# Designing a nanobody against YjcQ

The target is the YjcQ protein from Lachnospiraceae.

Target sequence: MKRGIDMGTQLSKDADKLLCILYKKYLDKRKENVPKNDAKLCGGSNLIRDTLVPNWSLSDVDNTCWELSRAGMLKVNGSNNSIYLVWLSDSGIVYMENRFKNGVKEVTEFLTSFIP

Starting nanobody, numbered sequentially along the chain: QVQLQESGGGLVQAGGSLRLSCAASGSLDSFINVGWYRQAPGKEREQVAGINIKGKTNYADSVKGRFTISRDNDTVYLQMNSLKPEDTAVYYCAAIDVLDYLRGGGYSYWGQGTQVTVSS

All structures and outcomes here are computational predictions, untested by experiment.

## CDR1 and the CDR3 contact patch

The first mutant changes serine 30 to glycine and arginine 103 to phenylalanine. Ser30 hydrogen-bonds to target Lys24, while Arg103 bonds to the backbone of target Thr51 and rests on Pro54. Predicted engagement of the target wanes sharply. No reliable binding geometry emerges. Neither new side chain can hydrogen-bond, but either mutation could be responsible.

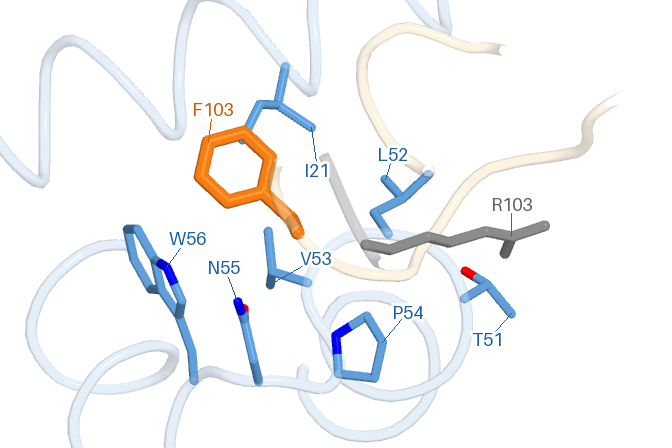
Arginine 103 to phenylalanine near target Thr51 and Pro54, with the old side chain gray, the new one orange and target residues blue. Throughout, dashed lines are the polar contacts of just the one model drawn; a bond that most other predictions lack is treated as absent in the text.

Returning to the start, the next mutant changes aspartate 29 to lysine and leucine 99 to phenylalanine. Asp29 lies against target Lys105 and makes a backbone hydrogen bond to Thr108; Leu99 nestles among target Ile21, Lys24 and Lys25. These swaps are predicted to leave a much weaker binder, with no dependable placement. Charge repulsion from target Lys105 or crowding by the ring could explain this.

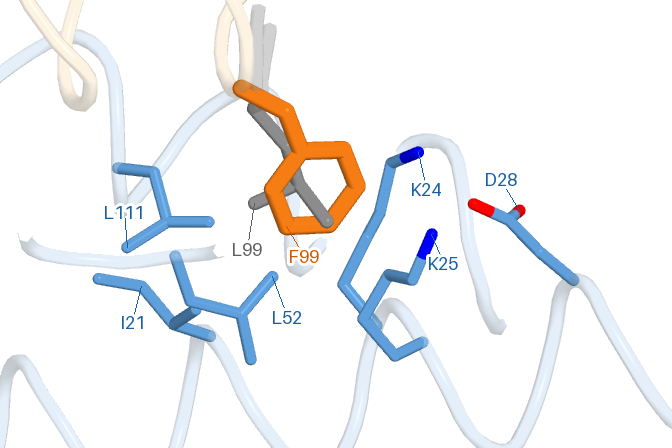
Leucine 99 to phenylalanine near target Ile21, Lys24 and Lys25.

Another mutant combines serine 27 to aspartate, leucine 99 to valine, leucine 102 to phenylalanine and arginine 103 to tyrosine. Ser27 grazes target Lys31, and Leu102 sits against target Ile21, Leu111 and Ile115. Once these mutations are introduced, the nanobody becomes a far weaker binder in the model. Its position is uncertain, perhaps because so much of CDR3 is reshaped at once.

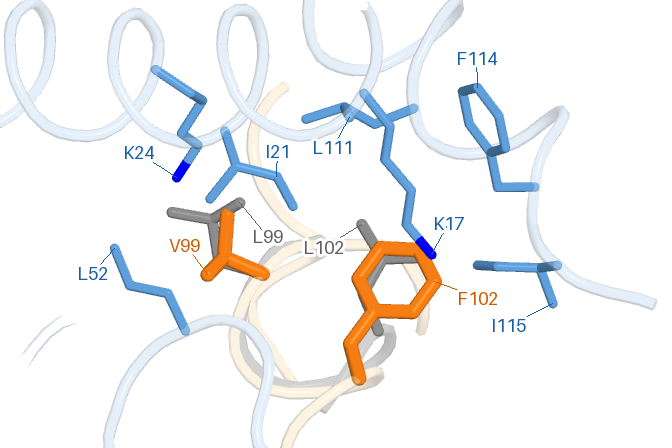
Leucine 102 to phenylalanine and leucine 99 to valine near target Ile21, Leu111 and Ile115.

## Along the target's C-terminal helix

Next come isoleucine 32 to histidine and leucine 102 to methionine. Ile32, in CDR1, contacts target Thr112 and Ile115, beside the patch under Leu102. This pair is expected to raise affinity. His32 keeps those contacts and adds a hydrogen bond to target Thr112, while Met102 preserves the leucine's contacts and reaches target Lys17. The binder's Ile53 and Lys54 also settle against target Thr112, although Ser30 loses its hydrogen bond. Adding a polar bond while retaining hydrophobic packing plausibly explains the gain. This mutant becomes the running best.

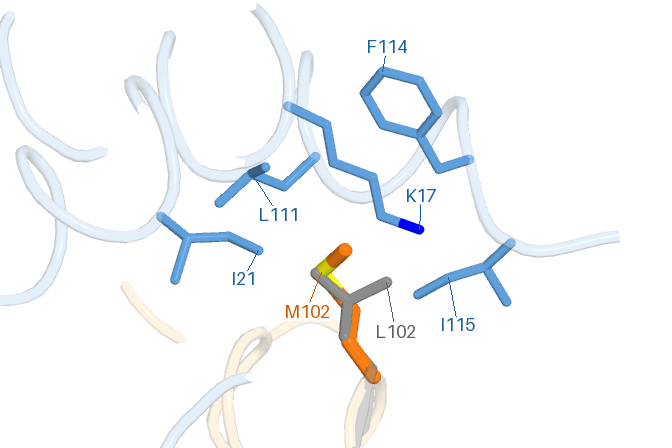
Leucine 102 to methionine near target Lys17, Ile21, Leu111 and Ile115.

On that background, the following mutant changes lysine 54 to tyrosine and tyrosine 101 to arginine. Lys54, in CDR2, lies on target Glu109 and Thr112, and Tyr101 on target Ile115. Per the model, the pair probably enhances recognition. Tyr54 keeps the packing and hydrogen-bonds to the backbone of target Glu109 and Ser113, and Arg101 still meets target Ile115. Met102 gains target Phe114, while His32 retains its bond to target Thr112 but loses the packing there. The new bonds may help, though neither mutation is tested alone. Both carry forward into the new running best.

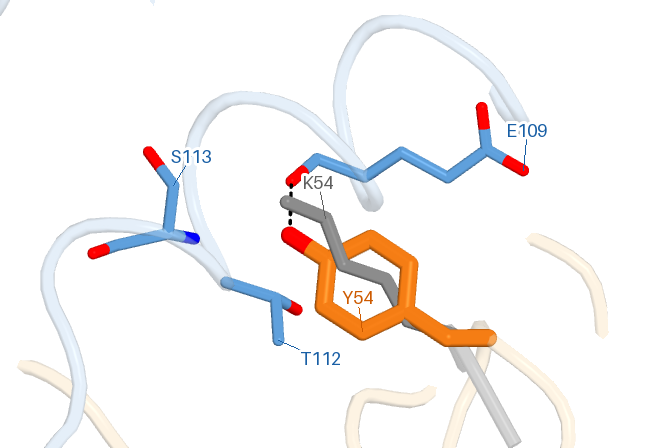
Lysine 54 to tyrosine near target Glu109, Thr112 and Ser113.

The next mutant takes histidine 32 to isoleucine, tyrosine 54 to lysine, arginine 101 to leucine and methionine 102 to serine, altering the contacts just described. When it is modeled, the complex is greatly destabilized. The hydrogen bonds from positions 32 and 54 disappear. Leu101 still touches target Ile115, but Ser102 only brushes target Asn55 and Ile115. Serine is probably too small and polar for the hydrophobic patch, and new contacts from the binder's Ser27 and Ser30 do not compensate.

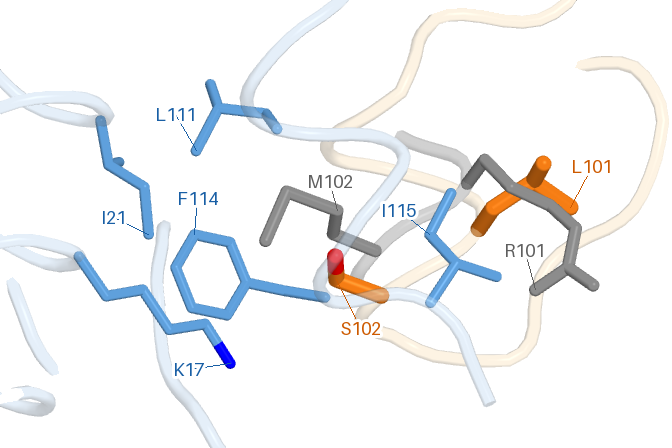
Methionine 102 to serine and arginine 101 to leucine near target Ile21, Leu111, Phe114 and Ile115.

## CDR2 and the neighboring loops

A further mutant changes isoleucine 53 to valine, tyrosine 54 to arginine, leucine 99 to phenylalanine and arginine 103 to histidine. Ile53 spans target Thr108, Glu109 and Thr112, so these positions cover both sides of the site. Predicted engagement falls steeply, with no trustworthy arrangement. Phe99 again accompanies a loss, but is not isolated.

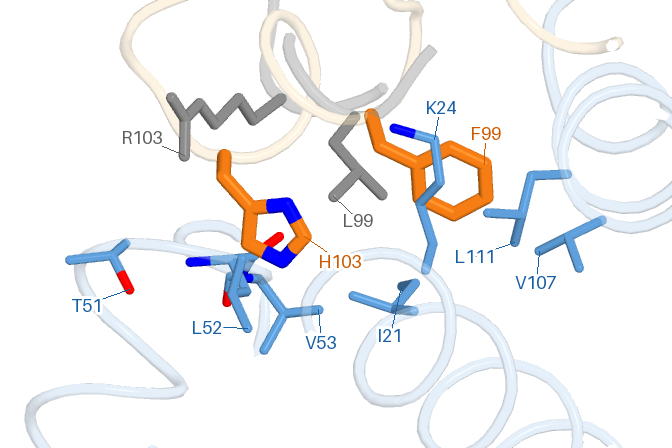
Leucine 99 to phenylalanine and arginine 103 to histidine, overlaid on the earlier pose near target Ile21, Lys24 and Thr51.

Farther along CDR2 come lysine 56 to arginine and asparagine 58 to aspartate. Neither original residue touches the target consistently. Swapping them is predicted to leave a roughly equally good binder. The replacements make no lasting contact either, which probably explains the indifference. The running best is retained.

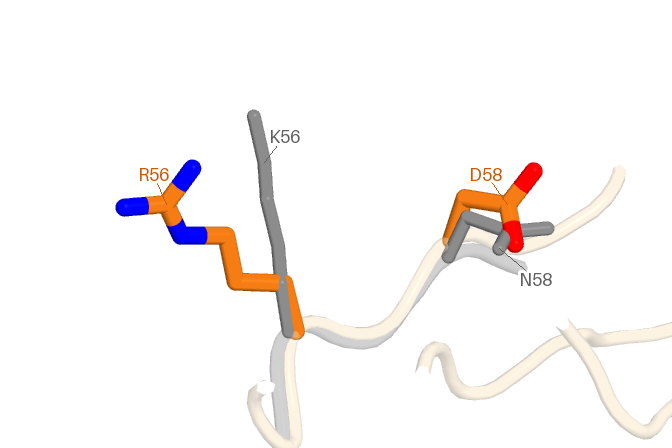
Lysine 56 to arginine and asparagine 58 to aspartate, with no target residue close enough to draw.

The next mutations are serine 30 to arginine, phenylalanine 31 to methionine, histidine 32 to tryptophan and tyrosine 54 to serine. Ser30 and Phe31 merely skim the target around Thr108, whereas His32 and Tyr54 supply hydrogen bonds. With these introduced, the nanobody becomes a much weaker binder by prediction. It finds no convincing fit; Trp32 may be too bulky, or Arg30 may be repelled by nearby target lysines.

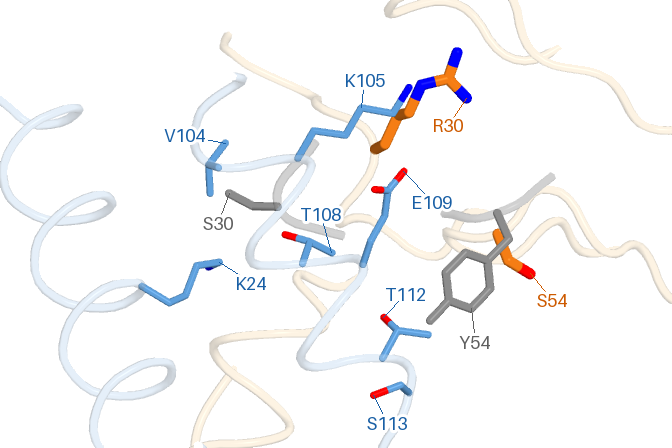
Tyrosine 54 to serine and serine 30 to arginine, overlaid on the earlier pose near target Lys24, Glu109 and Thr112.

Another mutant pairs tyrosine 54 to phenylalanine with arginine 103 to tryptophan. Both original residues hydrogen-bond to the target's backbone. These mutations are expected to lower affinity greatly, and the model cannot place the binder reliably. Phe54 lacks the hydroxyl, and Trp103 may crowd the loop around target Pro54.

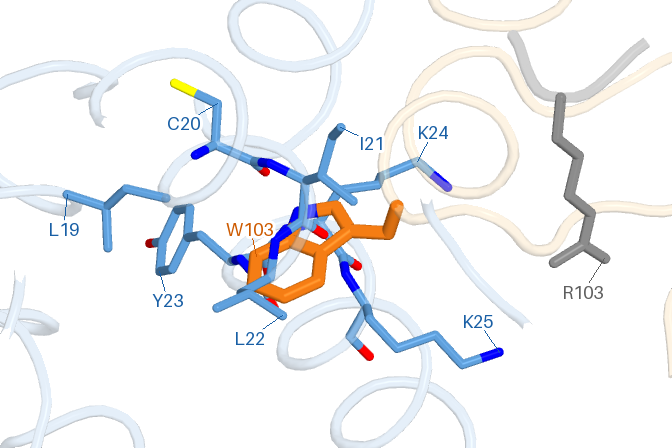
Arginine 103 to tryptophan, overlaid on the earlier pose near target Ile21, Lys24 and Lys25.

## The center and edges of the interface

In CDR3, the next mutant changes aspartate 97 to valine and valine 98 to tyrosine. Asp97 forms a salt bridge with target Lys24, despite the like charge of target Asp28 nearby; Val98 contacts target Thr108 and Leu111. Per the model, the pair probably impairs recognition severely. No credible complex results. Valine cannot form the salt bridge, and tyrosine may overfill the space between the target's helices.

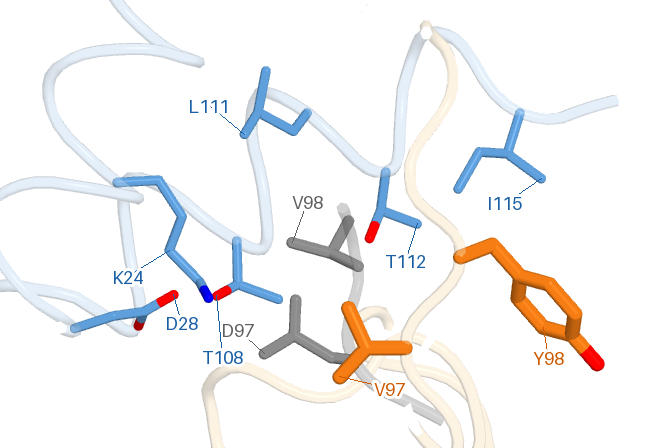
Valine 98 to tyrosine and aspartate 97 to valine, overlaid on the earlier pose near target Lys24, Thr108 and Leu111.

Histidine 32 to isoleucine and tyrosine 54 to lysine now appear on their own, replacing the residues bonded to target Thr112, Glu109 and Ser113. The modeled complex is destabilized. Ile32 packs against target Thr112 without bonding, Lys54 hardly reaches it, and Ile53 loses it. New backbone bonds to target Glu32 and Lys24 do not make up the difference. The loss is milder than when Leu101 and Ser102 were included, suggesting that one or both did additional harm.

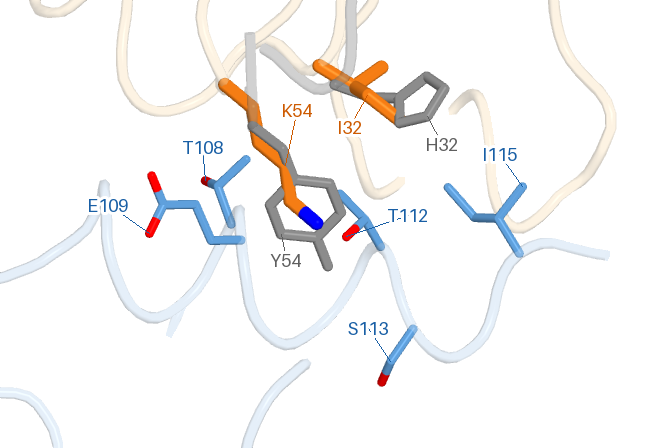
Histidine 32 to isoleucine and tyrosine 54 to lysine near target Glu109, Thr112 and Ile115.

The following mutant combines asparagine 33 to alanine, tyrosine 54 to lysine, methionine 102 to leucine and arginine 103 to alanine. Asn33 has no persistent target contact, Met102 covers the hydrophobic patch, and Tyr54 and Arg103 bond to the target's backbone. Predicted engagement intensifies. Those backbone bonds vanish, yet Lys54 lies on target Glu109 and Thr112, Leu102 on target Ile21, Leu111 and Ile115, and Ala103 on target Pro54. His32 regains its packing against target Thr112. The contacts do not clearly explain the gain, but Lys54 is evidently acceptable here, which points to removal of His32 as the previous mutant's likelier problem. This becomes the running best.

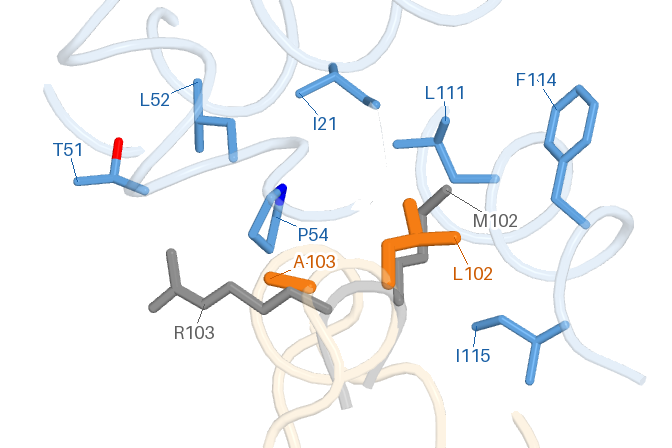
Methionine 102 to leucine and arginine 103 to alanine near target Ile21, Pro54, Leu111 and Ile115.

From there, a mutant changes phenylalanine 31 to leucine, aspartate 97 to glutamate, valine 98 to threonine and arginine 101 to tryptophan. Phe31 grazes target Thr108, Asp97 pairs with target Lys24, Val98 touches target Lys24, Thr108 and Leu111, and Arg101 meets target Ile115. These swaps are predicted to leave a far weaker binder. The nanobody shifts, and Thr98 loses target Thr108, although the salt bridge and other contacts survive. A polar group at position 98 may fit poorly, but the contacts hardly account for so large a loss.

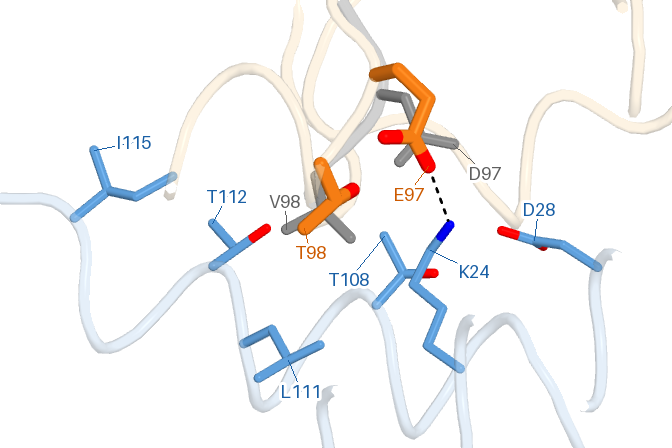
Valine 98 to threonine and aspartate 97 to glutamate near target Lys24, Thr108 and Leu111.

Next are serine 30 to asparagine, lysine 54 to arginine, leucine 99 to tyrosine and leucine 102 to glycine. Ser30 and Lys54 flank the interface, while both leucines press on target Ile21. Once these are introduced, predicted binding becomes much weaker. Asn30, Arg54 and Arg101 gain hydrogen bonds, but Gly102 leaves the hydrophobic patch bare and Tyr99 trades target Lys24 for Leu52. Asp97 loses its salt bridge and Arg101 leaves target Ile115. Peripheral bonds apparently cannot replace the central contacts.

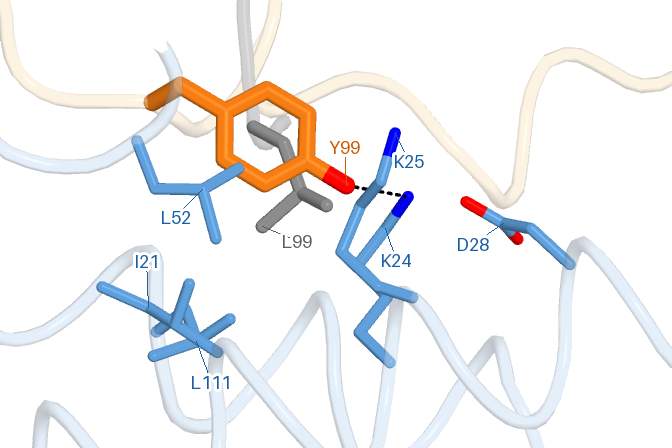
Leucine 99 to tyrosine near target Ile21, Lys24, Lys25 and Leu52.

Another mutant brings serine 30 to valine, phenylalanine 31 to tyrosine, isoleucine 53 to phenylalanine and leucine 102 to aspartate. The CDR1 pair touches the target lightly, Ile53 lies along its helix from Lys105 to Thr112, and Leu102 occupies the hydrophobic patch. The combination is expected to lower affinity greatly, leaving no well-defined complex. Burying the charge of Asp102 is a plausible cause, as is crowding by Phe53.

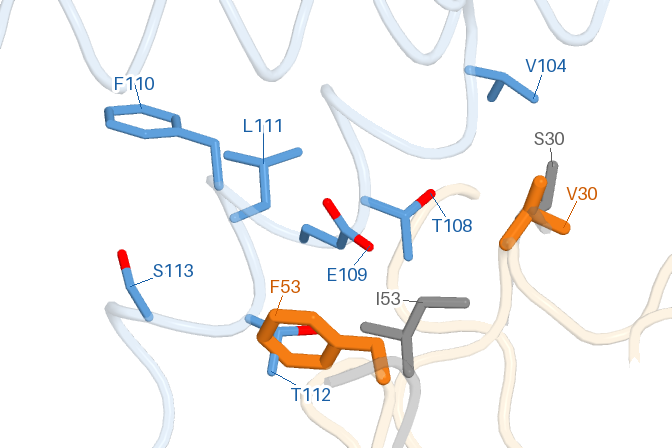
Isoleucine 53 to phenylalanine and serine 30 to valine, overlaid on the earlier pose near target Thr108, Glu109 and Thr112.

## What the target wants

The overall best design differs from the start by His32, Ala33, Arg101 and Ala103. It is predicted to bind far better, with a confidently modeled interface.

Final sequence: QVQLQESGGGLVQAGGSLRLSCAASGSLDSFHAVGWYRQAPGKEREQVAGINIKGKTNYADSVKGRFTISRDNDTVYLQMNSLKPEDTAVYYCAAIDVLDRLAGGGYSYWGQGTQVTVSS

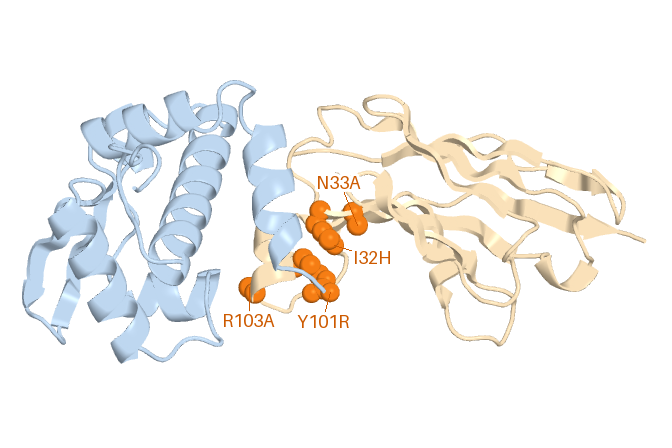
The final complex, with the target pale blue, the binder pale orange and side chains that differ from the start as orange spheres.

The predictions favor an aliphatic core in CDR3: Val98 against target Thr108 and Leu111, Leu99 against target Ile21, Lys24 and Lys25, and leucine or methionine at 102 against target Ile21, Leu111 and Ile115. Around it, they favor Asp97 paired with target Lys24, Asp29 beside target Lys105, His32 hydrogen-bonded to target Thr112, and Ile53 along the same helix. The binder accommodates lysine or tyrosine at 54, tyrosine or arginine at 101, and arginine or alanine at 103.

The predictions disfavor aromatic rings at binder positions 53, 98, 99, 102 and 103, and tiny or charged residues at 102. Because each was tested alongside other mutations, these cautions remain inferences.